# Designing a minibinder against a DUF3800 protein

The target was a DUF3800 domain-containing protein from Pseudonocardiaceae. Its binding site combined a helix, bearing both hydrophobic and charged side chains, with an extended stretch near the C-terminus.

Target sequence: MHMFVDESERGSYLLAATLLPPHSLHLTRTAMREMLPAGCRRLHFKTERDSSRRLIASKLVRSGHPAYVYQGRGPSELVRAILLERLVTDAIDNGVTRLVLDSRDATANSRDRQTIGVHTKAHAAGLIYEHIESWTEPALWISDAVAWCHGAGGDWKRRISPMVAAVTDIGTAKSAKPRQRPSGRAPGLTSSP

Starting binder, 63 residues: MREFELTFDDIASSETVAASALLIAARYVIRNGYEVVAAEIRRHRDGRLSVAVIYRRRRRRRR

In silico complex, binder last:
């Protein structure tokens, strides 16, 4: 199995992961390219009109490919690292052999490699992972759509929910006052690594 | 002496997952210039595990 991951950051930090069998990748990529607007290099749900979003979401739900959502609140670097560790664990347990992450900047991508590089299950399973620019991999556009719809909430979350097999919520990273001697100092200073 | 605590309350159902999250949180704290004082895995009544990293400013001179 291959897994394709994209992020969304609104109120919560969110990773959406779409699970695809390798034998369906060609047809899936073709289907996604057919929905690509003229003059665009990638399908990006944030910039689509609502009528297009509804049509695309309906087609994705009918495709039958499951998606998994991982979310939390707190400093983005910290939250992503914890969500990604959990996502990789679940991926291995679901027979994923290749993980594709939406490429960000070099520093962000390096942090992902550090998280996965020390992951005991990923190392033992020989997980192959790579950062790919989204315009070169249409399968990432599925995860983009899922992340946007789930993050938008309301009707959009309801529309995409039939393909969302699980949601993992790690809650909020809390910057706490000192134990036994509560400080009057602002938590922002202490939570601001 | 001023100590602060970074916590996640609903992080894990297994010690392996909690340990991984604790390591990630501790590295985050260190990367941001703090000193780790303690690191804890906390067990809740329902069997869920959470993690806490207790940290403080480094005692060195300003960089």

The binder's first strand paired with the backbone of target K174 and A176, while its helix lay against target L78, A81, I82, E85 and R86. Each round edited the working design, meaning the best one so far. All structures and binding changes were computed by a model, and none was measured.

## Round 1: M1S/F4Y/Y28F

M1S/F4Y/Y28F was predicted to diminish binding. Binder position 1, in a loop, had hardly met the target. On the first strand, Y4 kept the packing against target P178 and added A186 and P187. In the helix, F28 lost target E77 and reached L189, T190 and S191. Removing the Y28 hydroxyl may have mattered, but the edits were not separated. The starting binder remained the working design.

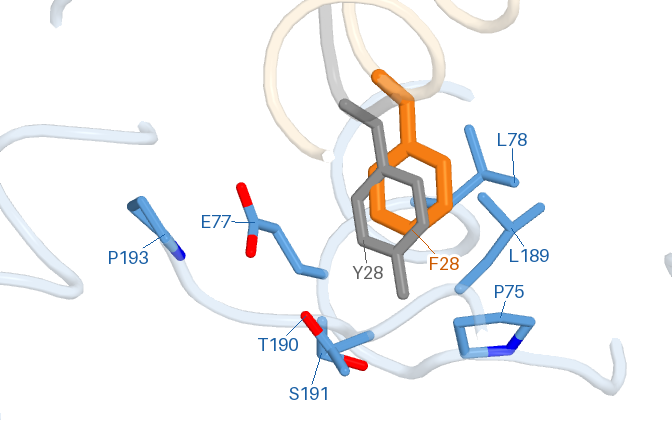
Y28F near target P75, E77, L78 and L189, with the old side chain gray, the new one orange and target residues blue. These views use one predicted model apiece and draw its polar contacts as dashes; the text counts only contacts that most of the models share.

## Round 2: E5Q/I11L

E5Q/I11L was predicted to be harmful and was dropped. The binder shifted, and strand position 5 paired with the backbone of target K174 instead of A176. Binder T7 and D9 lost their bonds to K174, and loop position 11 lost its faint contacts. The strand appeared to have slipped out of register, though either edit could have caused this.

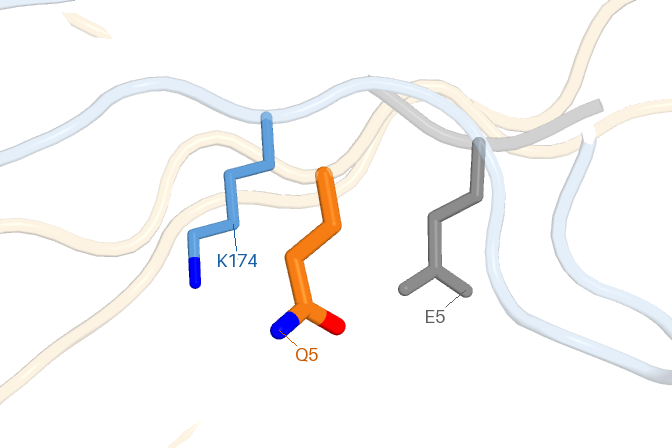
E5Q beside target K174, with the old binder superimposed on the new pose.

## Round 3: R2A/L6A/N32T

R2A/L6A/N32T was predicted to be severely damaging and was rejected. The model could not place this binder reliably. Loop residue R2 and helix residue N32 had only grazed the target, whereas strand residue L6 had packed against target L78. Shrinking that leucine was a plausible, unproven cause.

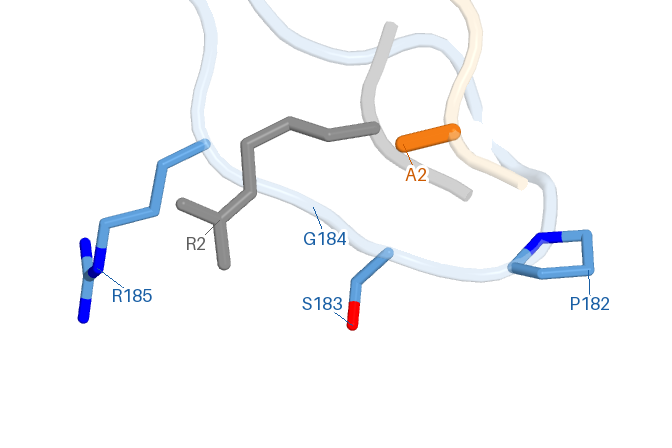
R2A near target P182, S183, G184 and R185.

## Round 4: A25S

A25S was predicted to boost binding and gave a new working design. Within the binder helix, alanine had brushed target L78, and serine brushed I82 as well. Elsewhere, binder F8 gained packing against target V79 and T172, and binder T16 formed a hydrogen bond to target R86. The small serine may have subtly reseated the helix, since its own contacts did not explain the gain.

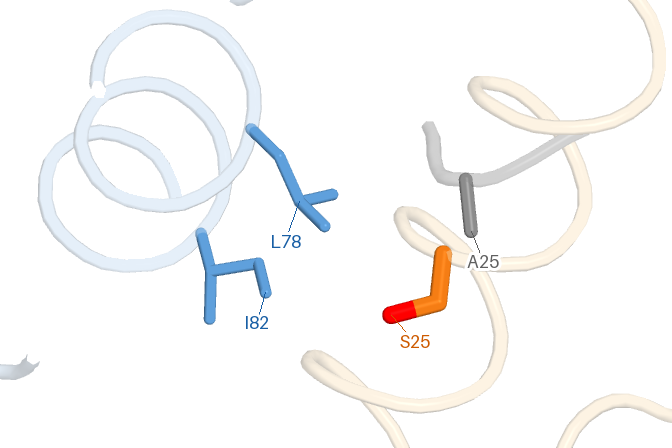
A25S beside target L78 and I82.

## Round 5: S20L

S20L was predicted to diminish binding sharply, so serine stayed. From the binder helix, S20 had hydrogen-bonded to target E85 and R86; with leucine, no dependable pose emerged. A bulky hydrocarbon cannot replace those bonds and probably fitted poorly between the charged groups.

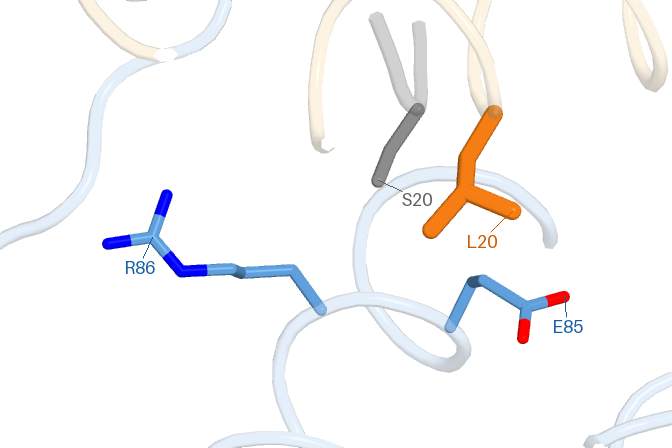
S20L beside target E85 and R86.

## Round 6: F4Y/I24V

F4Y/I24V was predicted to be tolerated, with no clear gain, and was not adopted. Binder position 4 exchanged target R185 and P187 for P178. In the helix, V24 retained the isoleucine's packing against target A81, I82 and E85. Although binder F8 and Y55 lost some packing, these conservative edits seemed to preserve enough of the fit.

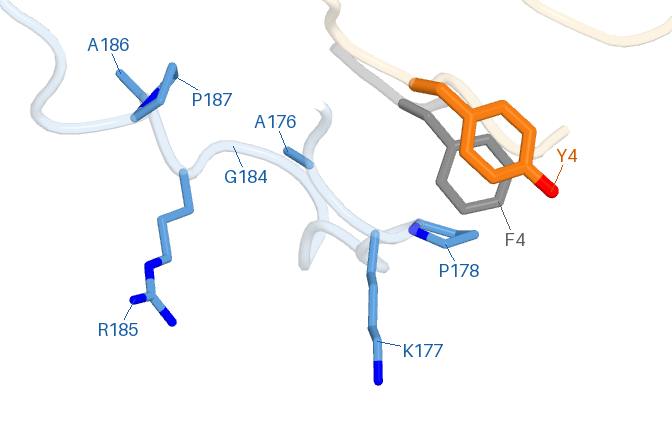
F4Y near target P178, R185 and P187.

## Round 7: E3Y

E3Y was predicted to be very harmful and was discarded. Both side chains at this binder loop position only skimmed target K177 and P178. However, the pose moved: binder R31 gained a hydrogen bond to target Q114, while binder F4, F8 and T16 lost contacts. The glutamate's charge may have helped orient the binder near the basic target tail.

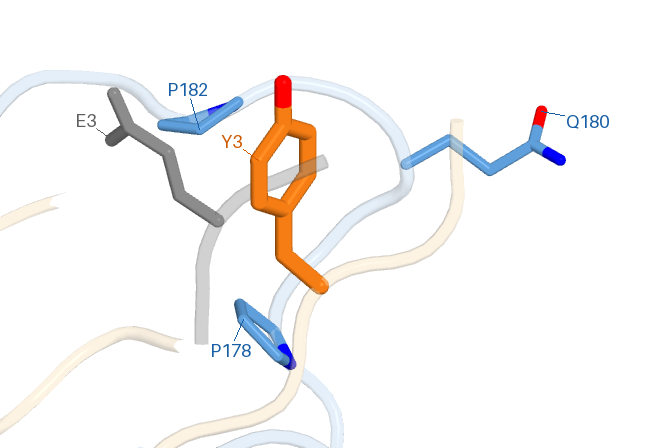
E3Y near target P178, Q180 and P182.

## Round 8: E3V/S20Q

E3V/S20Q was predicted to be strongly damaging and was not kept. Binder V3 made only glancing contact with target P178 and R179. Binder Q20 still hydrogen-bonded to target E85 but lost R86, and the pose shifted. Polarity alone may have been insufficient at position 20, though the edit at position 3 could also explain the decline.

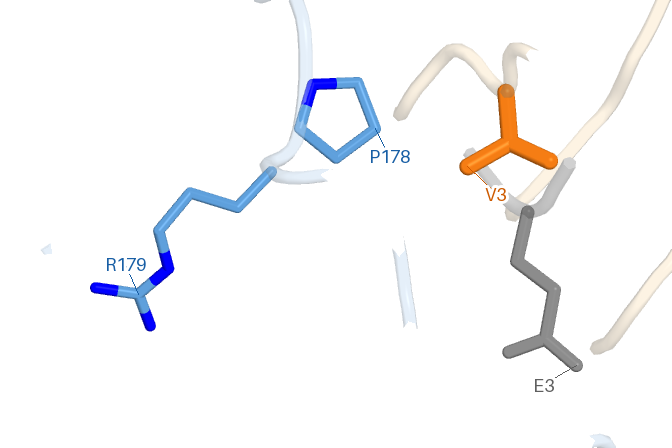
E3V near target P178 and R179.

## Round 9: E3W/S25I

E3W/S25I was predicted to diminish binding, leaving the working design unchanged. Binder W3 remained peripheral, while I25 packed more fully against target L78 and I82. The binder moved, losing hydrogen bonds from its T16 to target R86 and its S20 to target E85. Either edit might have displaced the helix.

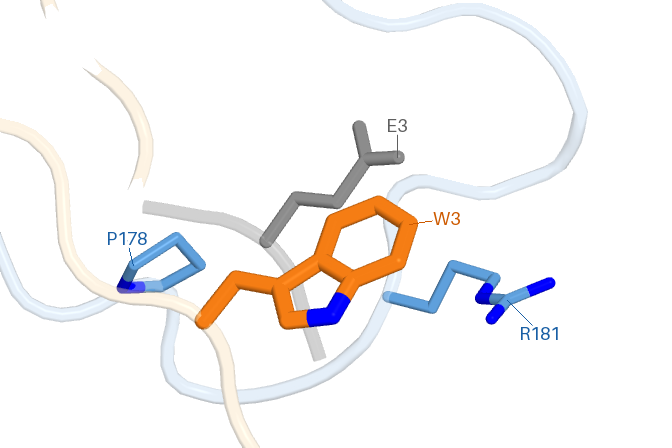
E3W near target P178 and R181.

## Round 10: S25N

S25N was predicted to be highly damaging and was rejected. Serine had sat lightly against target L78 and I82, but the asparagine variant had no reliable placement. Its larger amide probably suited this hydrophobic surface poorly. Together with the isoleucine variant, this suggested limited room at binder position 25.

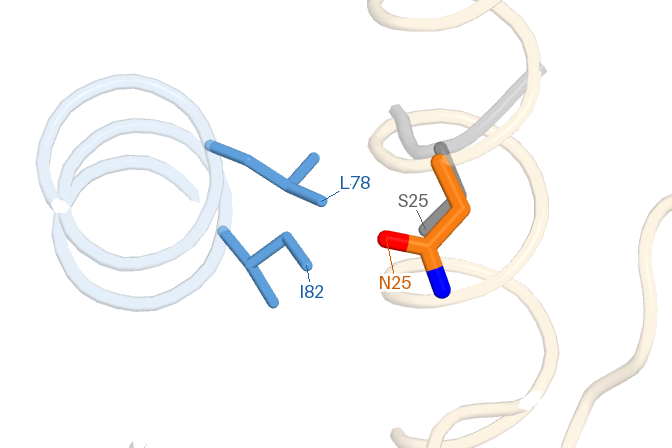
S25N beside target L78 and I82, with the variant superimposed on the earlier pose.

## Round 11: L6F/Y28F

L6F/Y28F was predicted to diminish binding greatly and was set aside. As the pose shifted, binder position 6 left target L78 for I82, I170, T172 and A173, which suggested that it was intruding on the site of binder F8. F8 itself lost target L78 and V79. Binder F28 also lacked the tyrosine's hydrogen bond to the target L189 backbone, so either edit could have contributed.

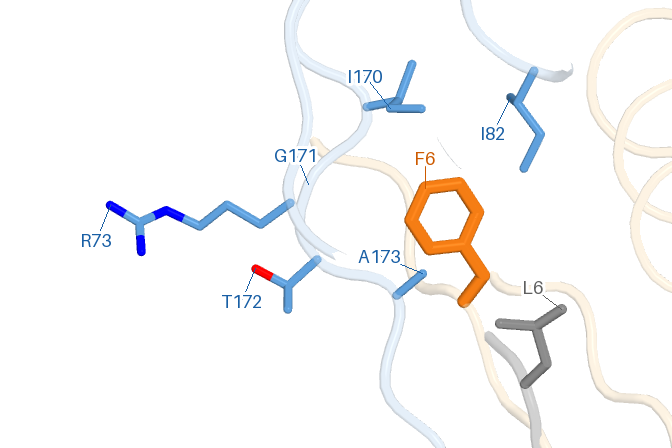
L6F near target I82, I170, T172 and A173, with the old binder superimposed on the new pose.

## Round 12: E3Q/D9H/R27Q

E3Q/D9H/R27Q was predicted to be harmful and was not retained. Binder loop residue D9 had formed a salt bridge with target K174 and a backbone hydrogen bond with T172. Histidine kept neither, and the pose changed. Binder position 3 and helix position 27 lost only marginal contacts. Removing the acid beside K174 was a likely cost, although E3 also lost its charge.

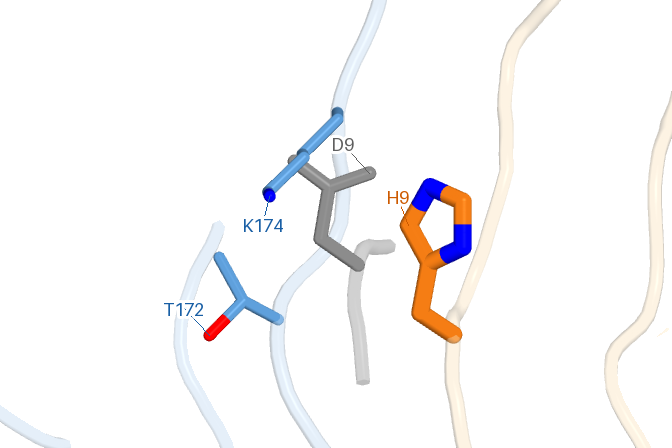
D9H beside target T172 and K174.

## Round 13: D10N/V17L/L23R

D10N/V17L/L23R was predicted to be advantageous and became the working design. In the binder loop, N10 turned a faint contact into a backbone hydrogen bond with target G171. In the helix, the longer L17 kept target R86 and reached I170. R23 formed a salt bridge with target E85, where leucine had made no consistent contact. Binder S14 also replaced T16 in bonding to target R86. Each edit offered a plausible benefit, but none was tested alone.

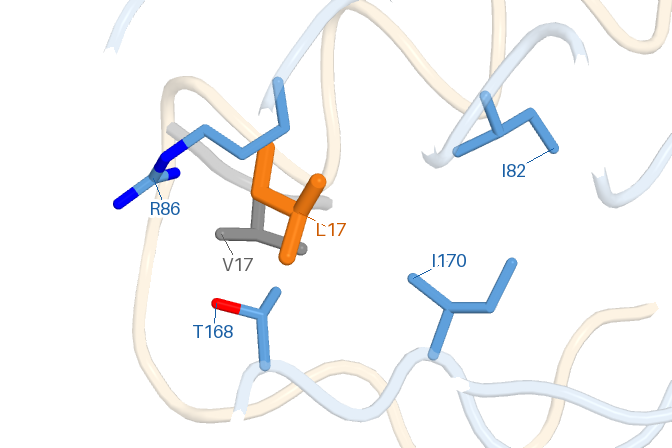
V17L among target I82, R86, T168 and I170.

## Round 14: A12P/S14D

A12P/S14D was predicted to be helpful, and both loop edits were carried forward. Binder D14 replaced the serine's hydrogen bond to target R86 with a salt bridge. P12, like alanine, only grazed target D169, but may have stiffened the loop. Charge pairing or rigidity perhaps outweighed the loss of hydrogen bonds from binder D9 and N10 to the target backbone.

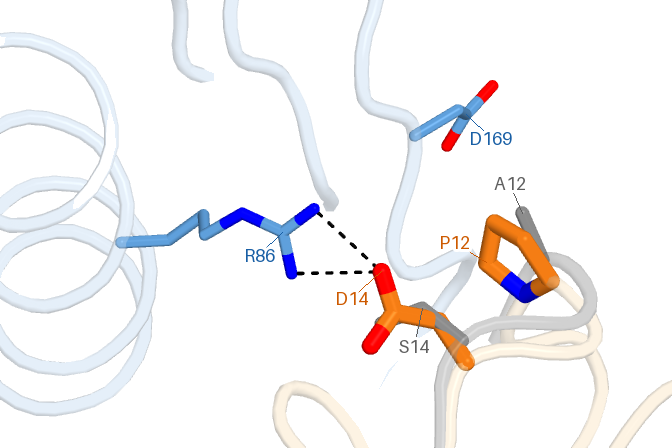
S14D and A12P near target R86 and D169.

## Round 15: I11D

I11D was predicted to be severely harmful and was rejected. Binder loop residue I11 had packed against target I170, whereas aspartate found no lasting partner. The pose shifted, and binder F8 lost target L78, V79 and T172. Placing a charge at this hydrophobic contact probably unsettled the neighboring packing.

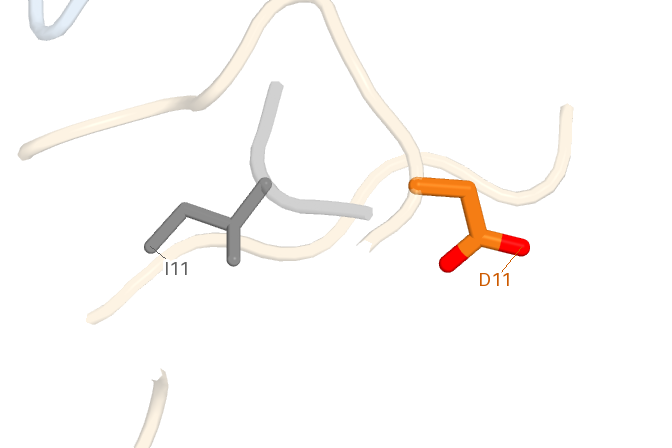
I11D, with the old binder superimposed on the new pose and no target residue near enough to draw.

## What the target favors

The best design came from round 14 and carried D10N/A12P/S14D/V17L/L23R/A25S. It was predicted to bind far better than the starting binder, with a confidently modelled interface.

Final sequence: MREFELTFDNIPSDETLAASALRISARYVIRNGYEVVAAEIRRHRDGRLSVAVIYRRRRRRRR

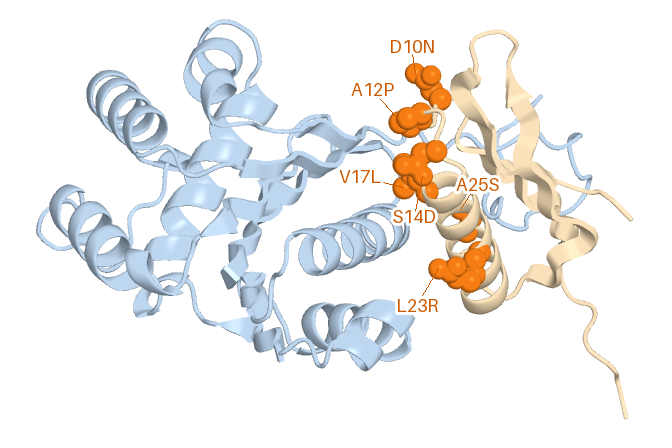
The final complex, with the target pale blue, the binder pale orange and side chains changed from the start as orange spheres.

The predictions favored a binder strand paired through E5 and T7 with the backbone of target A176 and K174. Beside it, hydrophobic binder residues L6, F8, I11, L17 and I24 covered the patch around target L78, I82 and I170. Binder F4 rested on target P178, and Y28 reached target P75, L78 and L189. Aromatic F4 and branched I24 tolerated conservative replacement.

Around this core, the model favored complementary charges: binder D9 with target K174, D14 with target R86, and R23 with target E85. Serine was preferred at binder positions 20 and 25, and glutamate at position 3 despite its slight contact.

The predictions argued against enlarging either serine, replacing E3 or putting an acid at binder position 11. Resizing L6 and removing the Y28 hydroxyl also looked risky, though these were only tried alongside other edits.